How do you grip a surface that is greasy and charged at once? Our target, an NTF2 fold domain-containing protein from Enterobacteriaceae, offers a largely helical site where leucines, a valine and tyrosines lie among glutamates and lysines. A binder has to cover the nonpolar parts without stranding the charges away from water.

The target sequence: MDFLVNSREMALELSYVYVKYIYGKEKAEFQKPYSITDDNAYWKIEGKKPETLGGNFTILIAKKDGQVLNVIHTK

The starting binder, a nanobody of 120 residues: QVQLQESGGGLVQAGGSLRLSCAASGSILSELITDWDRQAPGKQRELVATISRFGFTAYADSVKGRFTISRDNAKNTVYLQMNSLKPEDTAVYYCNAERLLDVESSEEYWGQGTQVTVSS

Co-folded model of the target and the binder:
């Protein structure tokens, strides 16, 4: 099976792009640095928890085609 | 030092088309994430279209199917093809480029903007 999103760098960049559209550019920047977990068929990317109010995002991106499988945010 | 120059804006009737260009000097756009943003009078700047270093594209819902972002690496230029233009597309359009660094910090560059006016 050929994966479109086959590197950590590609997954991180794609997640940043998606988060900008979902949450806006300010929040996408504010939660840097992102952490990333390599899970069999998808990448799991998480924003840094803020020191103040608010939670962080979690986004799951399919390796096969870059599709967003899930978006979760915490408070 | 990086400089971005937008061009291609103007006055166009609803239903028409324009192609915006963002030409760069001092950096290579294929090594950056490039966005088009727009700002209409009295409104907040909004993200319109993005092309990543790896060729992934994303669009605001309001422009999907009508706008296409592309990059010509030989000319070091990113384009926004805008079709089926509507009066609500009237805005100043800005080119923005960002280097996403390995340490999760980034460098960001903005152009001066180009006016797009869509008359009914």
């Amino acid at each position: 099976m050929d994966f479109l999103v086959n590197s950590r760098e590609m997954a991180l960049e794609l997640s940043y792009v998606y988060v900008k559209y979902i949450y806006g550019k300010e929040k996408a920047e504010f939660q840097k640095p992102y952490s990333i977990t390599d899970d069999n068929a998808y990448w799991k990317i998480e924003g840094k928890k803020p020191e103040t109010l608010g939670g962080n995002f979690t986004i799951l991106i399919a390796k096969k085609d870059g599709q967003v499988l899930n978006v979760i945010h915490t408070k | 030092q990086v400089q971005l120059q937008e061009s291609g804006g103007g006055l166009v009737q609803a239903g028409g088309s324009l192609r915006l260009s963002c030409a760069a000097s001092g950096s290579i756009l294929s090594e950056l994430i490039t966005d088009w943003d727009r700002q209409a009078p009295g409104k907040q700047r909004e993200l319109v279209a993005t092309i990543s270093r790896f060729g992934f594209t994303a669009y605001a819902d309001s422009v999907k199917g009508r706008f296409t972002i592309s990059r010509d690496n030989a000319k070091n230029t990113v384009y926004l093809q805008m079709n089926s233009l509507k009066p609500e597309d009237t805005a100043v359009y800005y080119c923005n480029a960002e280097r996403l660094l390995d340490v999760e910090s980034s460098e960001e560059y903005w152009g001066q903007g180009t006016q797009v006016t869509v008359s009914s």

Numbering runs sequentially along each chain, with no antibody scheme. Every structure and outcome here is a model's prediction, untested in the lab.

At the outset, the nanobody's CDR1 and CDR2 loops lie along the target's helical stretch from E9 to Y21, while CDR3 reaches the target's Y16, K25 and K32. At each step a script mutates the template, meaning the best design so far, and the variant is compared with it.

What happens with T34L in CDR1 and E108D in CDR3? Predicted affinity is lower, so the starting design remains the template. Binder position 34 has no steady target contact either way. E108 forms a salt bridge with target K25 that the shorter aspartate misses here, which may contribute.

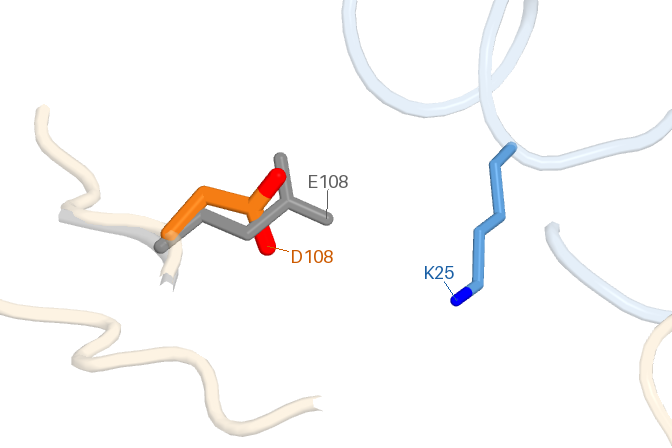
E108D beside target K25, with the old side chain in gray, the new one in orange and target residues in blue. Throughout, dashed lines are the polar contacts of just the one model drawn; the text goes by what most predictions agree on, which may be fewer bonds.

How about S52T in CDR2 with L101R in CDR3? This variant is predicted to bind better and becomes the template. Threonine keeps serine's hydrogen bond to target E13 while adding a methyl group, and the neighboring F54 gains a backbone hydrogen bond to that glutamate. R101 only grazes target K32. A better-seated CDR2 is plausible, but either mutation could be responsible.

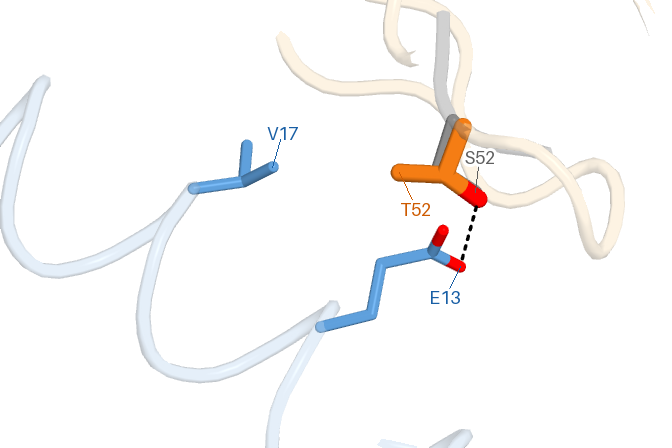
S52T with target E13 and V17.

What does F54P/E98K do? Predicted affinity is far lower. The model cannot place this variant reliably, leaving only the old contacts to reason from. In CDR2, F54 covers target E9, M10 and E13, and proline removes both its ring and its backbone NH. In CDR3, E98 pairs with target K20, which a lysine would probably repel.

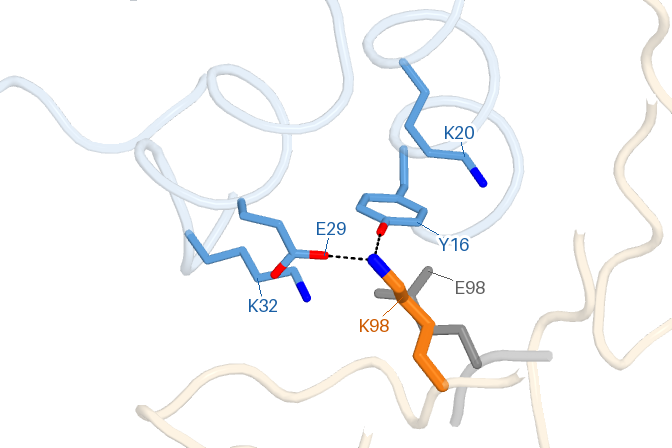
E98K with target Y16, K20, E29 and K32.

And I33L/L100A, in CDR1 and CDR3? Predicted affinity is about the same, and the template stays. Both original side chains rest against target E13 and Y16. Leucine at 33 shifts to Y16 and V17, while alanine at 100 keeps only Y16. Either both changes are tolerated or one offsets the other.

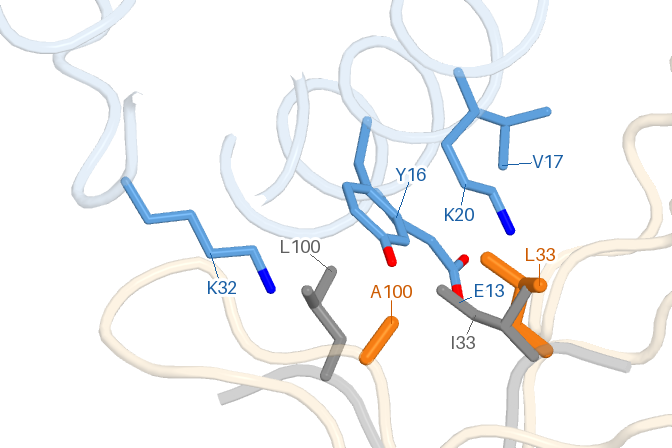
I33L and L100A with target E13, Y16 and V17.

How does I33W/R53N fare? It is predicted to bind far worse, and no dependable complex emerges. Tryptophan may be too bulky for the space I33 fills against the target helix. In CDR2, asparagine also gives up the charge behind R53's salt bridges to target E9 and E13. This step cannot separate the two.

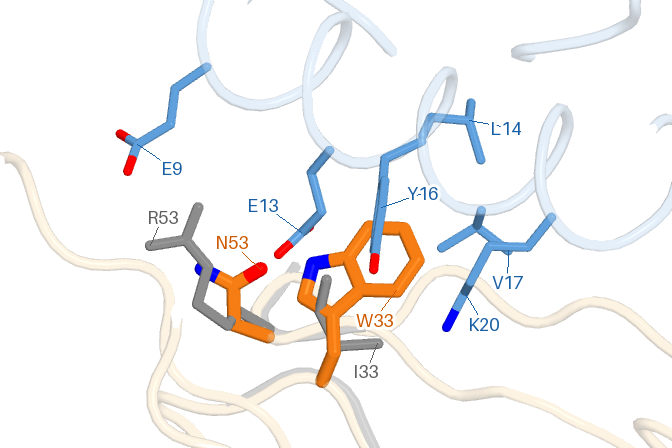
I33W and R53N, laid onto the earlier design's pose, with target E9, E13 and Y16.

What comes of F54I/A58F, both in CDR2? Predicted affinity is essentially unchanged, and neither is kept. Where A58 meets only target Y21, phenylalanine also spreads over L14, V17 and Y18. But isoleucine at 54 retains just target M10, and the binder's T52 loses its hydrogen bond to E13. The gains and losses may cancel.

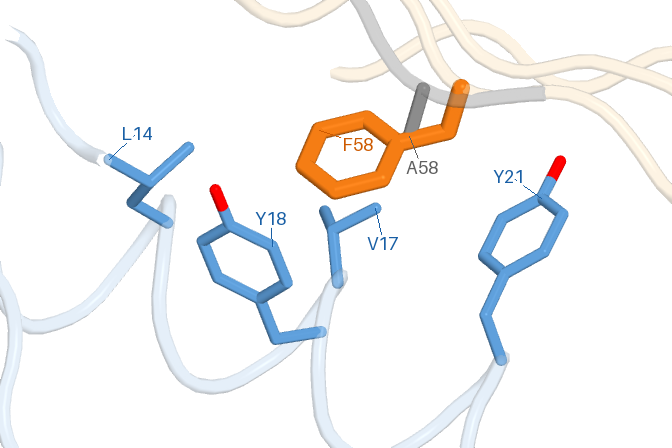
A58F with target L14, V17, Y18 and Y21.

What about T52Y with N96K in CDR3? Predicted affinity is much lower, with no trustworthy binding mode. The small T52 sits directly against target E13, where a tyrosine ring may not fit. N96 is at the fringe of target K25, so lysine could also bring like charges together.

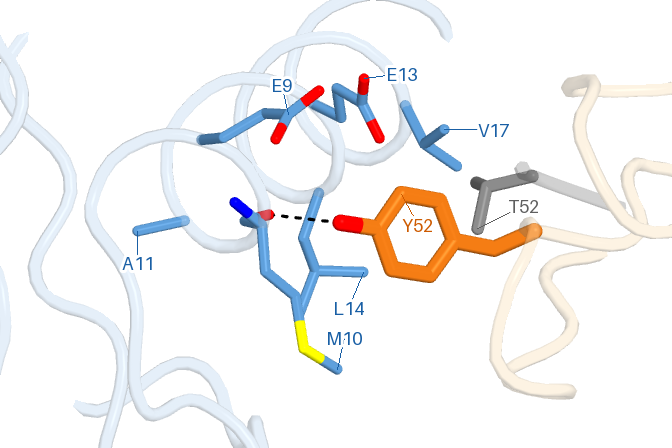
T52Y with target M10, E13, L14 and V17.

Where does F54L/L100A land? The pair is predicted to bind worse. Leucine at 54 holds target M10 but lets go of E9 and E13, and alanine at 100 also leaves E13. Similar losses appeared in the neutral steps, so perhaps they tell here because they coincide and nothing compensates.

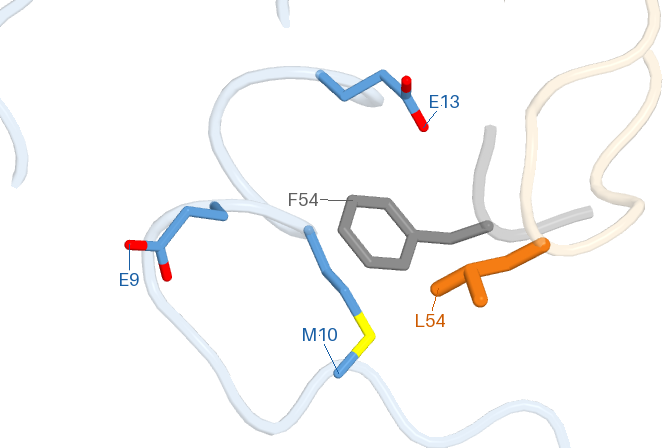
F54L with target E9, M10 and E13.

What if CDR3 takes D102E/E108D? Predicted affinity is higher, giving a new template. D102 merely brushes target P33, whereas the longer glutamate forms a salt bridge with R8 and lies against L12. D108 bridges to target K25, which E108 hardly reaches in the outgoing template. That reverses the first step's pattern, so the effect of E108D seems to depend on its surroundings. Both new salt bridges could contribute.

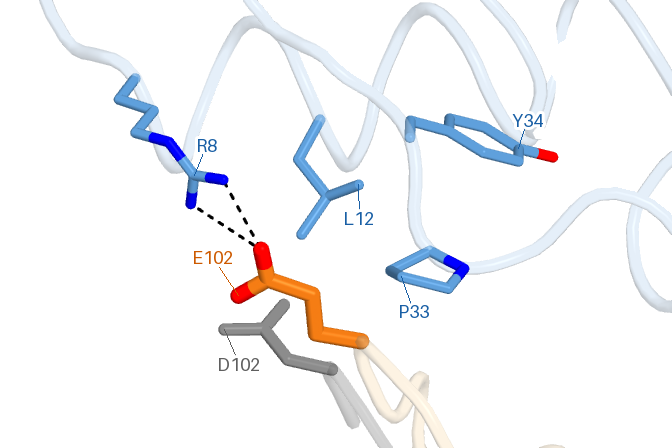
D102E with target R8, L12, P33 and Y34.

How does the new template respond to E98D/L100A? Its predicted affinity is lower. E98 now bridges to target K20 and K25, but aspartate keeps only the hydrogen bond to Y16. Alanine at 100 loses target L12 and E13, and backbone hydrogen bonds from CDR3 to E29 and K32 disappear. Shortening both side chains seems to loosen the loop.

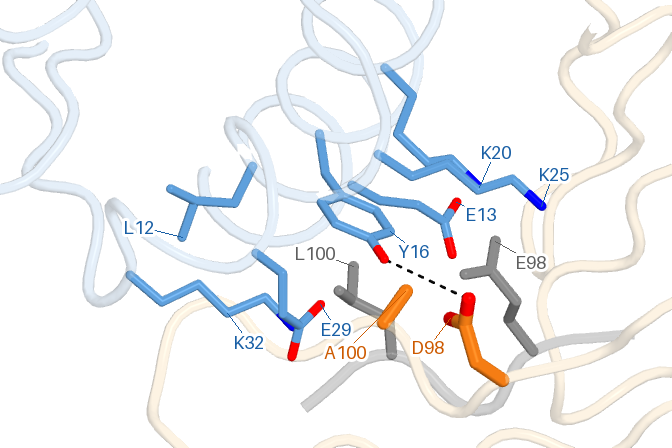
E98D and L100A with target L12, E13, Y16, K20 and K25.

What is the effect of F56Y in CDR2 with L100F? The variant is predicted to bind worse. Tyrosine's hydroxyl finds hydrogen bonds to target Y18 and the backbone of D65 and G66, and F100 adds contact with K32. However, position 56 leaves target V5 and M10, and the binder's T52 and F54 lose their hydrogen bonds to E13. The new bonds may come at the cost of shifting CDR2.

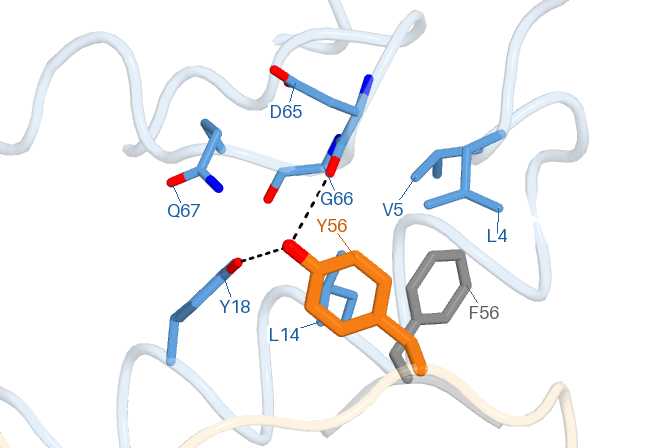
F56Y with target L4, V5, L14, Y18, D65 and G66.

And L100F with T50N in CDR2? Predicted affinity is far lower. T50 both nestles against target Y21 and hydrogen-bonds to it, while asparagine touches only V17. F100 makes the same contacts as in the previous step, and the same bonds to target E13 vanish. Losing Y21 could explain the steeper drop, though neither mutation is tested alone.

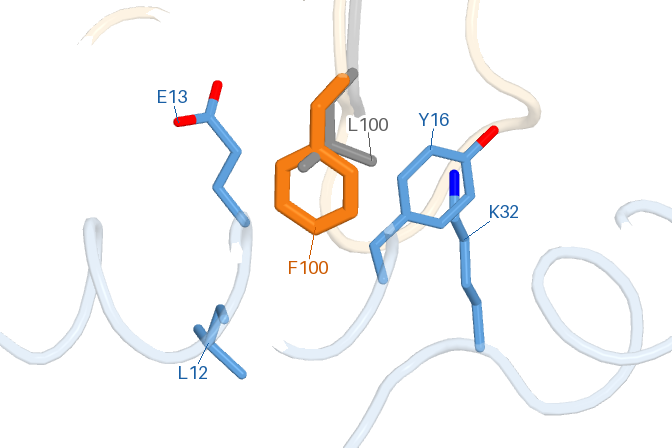
L100F with target L12, E13, Y16 and K32.

What follows from I33Y/E102Q? This design is predicted to bind much worse. Tyrosine keeps isoleucine's neighbors and adds a hydrogen bond to the backbone of target E13, but the binder's R53 and L100 lose their packing against that residue, hinting at crowding. Neutral glutamine at 102 abandons target R8 and L12 for P33 and Y34, forfeiting a salt bridge.

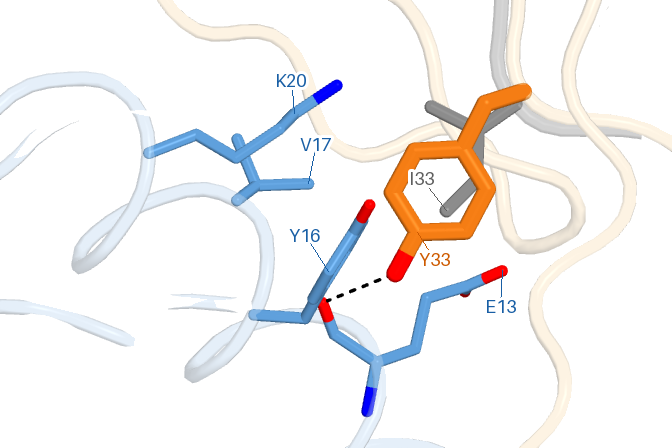
I33Y with target E13, Y16, V17 and K20.

How does F56L/E98D compare? Predicted affinity is far below the template's. Leucine at 56 touches target L14 and V17 but leaves L4, V5 and M10, suggesting that this nonpolar patch suits a broad ring. Aspartate at 98 trades target K20 and K25 for K32. The binder's D35 and D37 pick up K25, apparently without making up the loss.

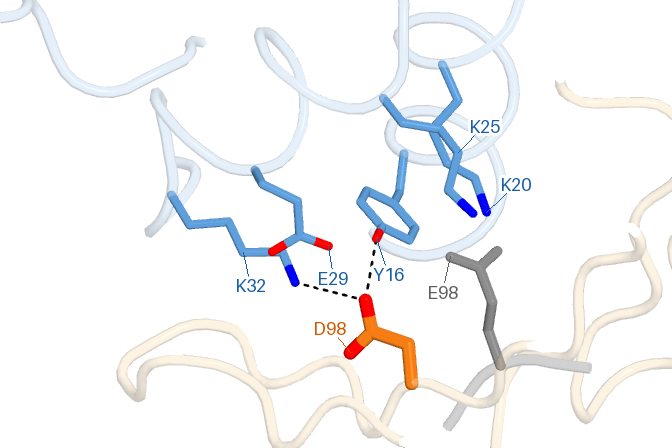
E98D with target Y16, K20, K25, E29 and K32.

What about D35P in CDR1 with F54S? Again the variant is predicted to bind far worse. Proline removes D35's salt bridge to target K20, and serine at 54 keeps only M10. The binder's T50 and A58 also lose contacts with target Y21, so proline may be distorting the neighboring backbone.

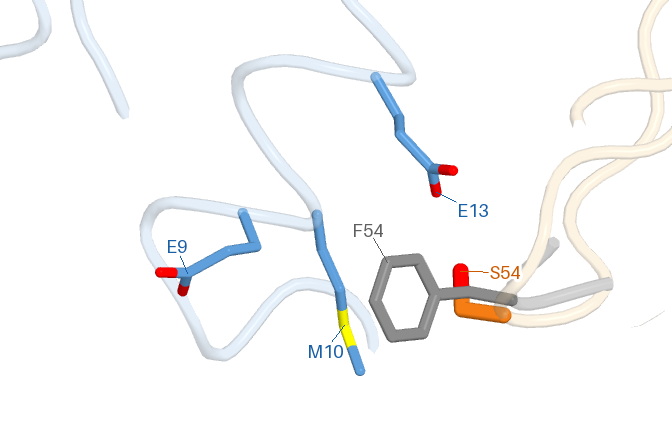
F54S with target E9, M10 and E13.

What does E98D do alongside Y59L in CDR2? Predicted affinity is lower. Binder position 59 only skims target Y21 with either side chain. Aspartate keeps target Y16 and K20 this time but misses K25, as in every E98D variant. Glutamate's extra reach is the likely difference, although Y59L could have effects the contacts don't show.

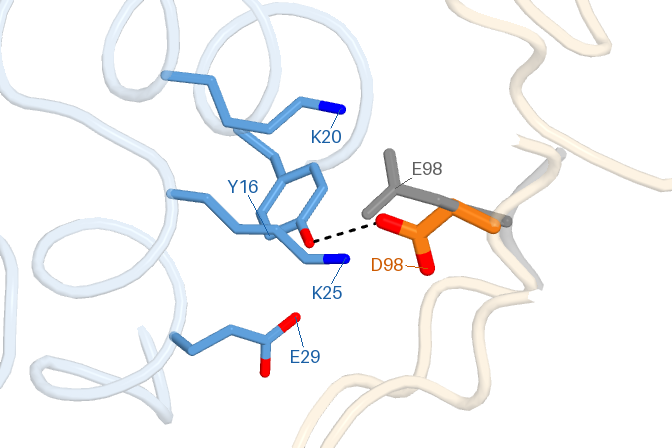
E98D with target Y16, K20, K25 and E29.

How about E98F/S106N, both in CDR3? The result is a much lower predicted affinity. Phenylalanine still leans on target Y16 but cannot hydrogen-bond to it or pair with the lysines. Asparagine at 106 loses serine's hydrogen bonds to target E29 and K32. Together they strip away much of this loop's polar attachment.

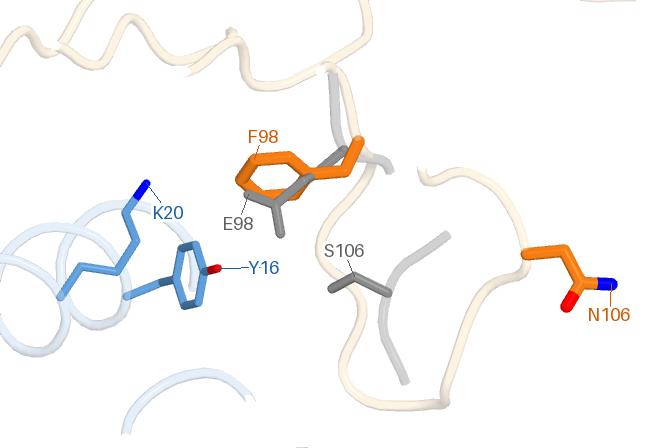
E98F and S106N, with the old binder laid onto the new pose, near target Y16 and K20.

What happens when CDR2 takes T50L/F56E? It is predicted to bind far worse, and the model settles on no convincing arrangement. Leucine lacks the hydroxyl that T50 offers target Y21, while glutamate puts a charge where F56 covers target L4, V5, M10 and L14. Either mismatch could be costly.

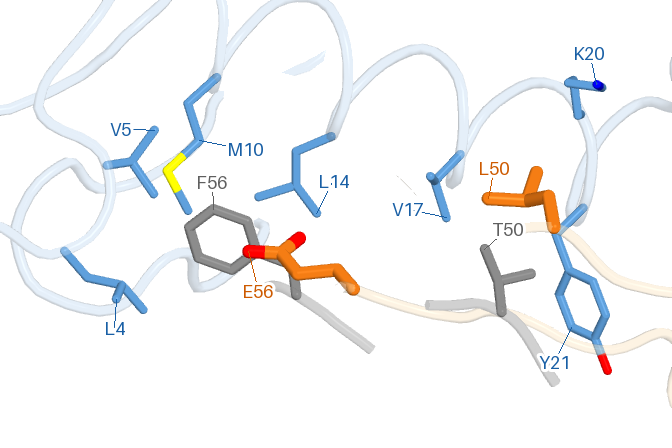
F56E and T50L with target L4, V5, M10, L14, V17 and Y21.

And R53S with S105P in CDR3? Predicted affinity is higher, and both mutations are kept. Serine gives up arginine's salt bridges to target E9 and E13, hydrogen-bonding to E13 instead. The binder's F56 gains target Y18 and G66, though T52 and F54 lose their hydrogen bonds to E13. Position 105 stays peripheral, where proline might stiffen the loop. The contacts alone don't explain the gain, but they show that those salt bridges and hydrogen bonds are dispensable in this variant.

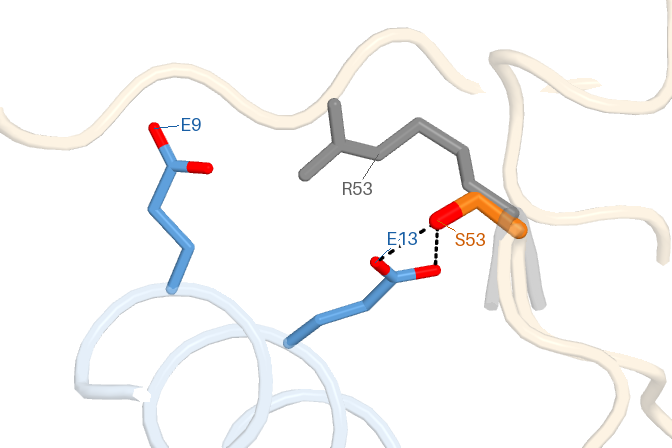
R53S with target E9 and E13.

That variant is the best design of the run. Carrying S52T, R53S, L101R, D102E, S105P and E108D, it is predicted to bind far better than the start.

The final sequence: QVQLQESGGGLVQAGGSLRLSCAASGSILSELITDWDRQAPGKQRELVATITSFGFTAYADSVKGRFTISRDNAKNTVYLQMNSLKPEDTAVYYCNAERLREVEPSEDYWGQGTQVTVSS

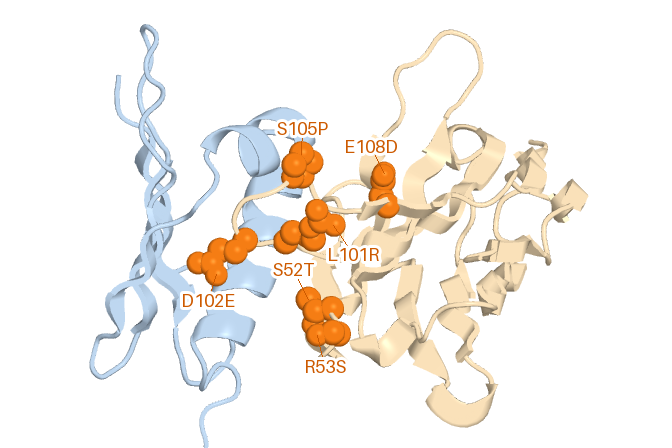
The whole final complex, with the target in pale blue, the binder in pale orange and side chains that differ from the start as orange spheres.

So what does this target want? With the caveat that mutations always came in pairs, the predictions favor nonpolar cover along the helix: phenylalanines at binder positions 54 and 56 over target M10, L4 and L14, and medium aliphatic side chains at 33 and 100 against Y16. They favor small hydroxyl-bearing residues at binder positions 50, 52, 53 and 106, facing target Y21, E13, E29 and K32. They also favor acids long enough to reach the target's positive charges: the binder's D35 for K20, E98 for K20 and K25, E102 for R8, and D108 for K25.

The changes to avoid, by the same predictions, are large rings at binder positions 33, 52 and 100, proline at 35 or 54, a charge at 56, replacing T50, shortening E98, and removing the negative charge at 98 or 102.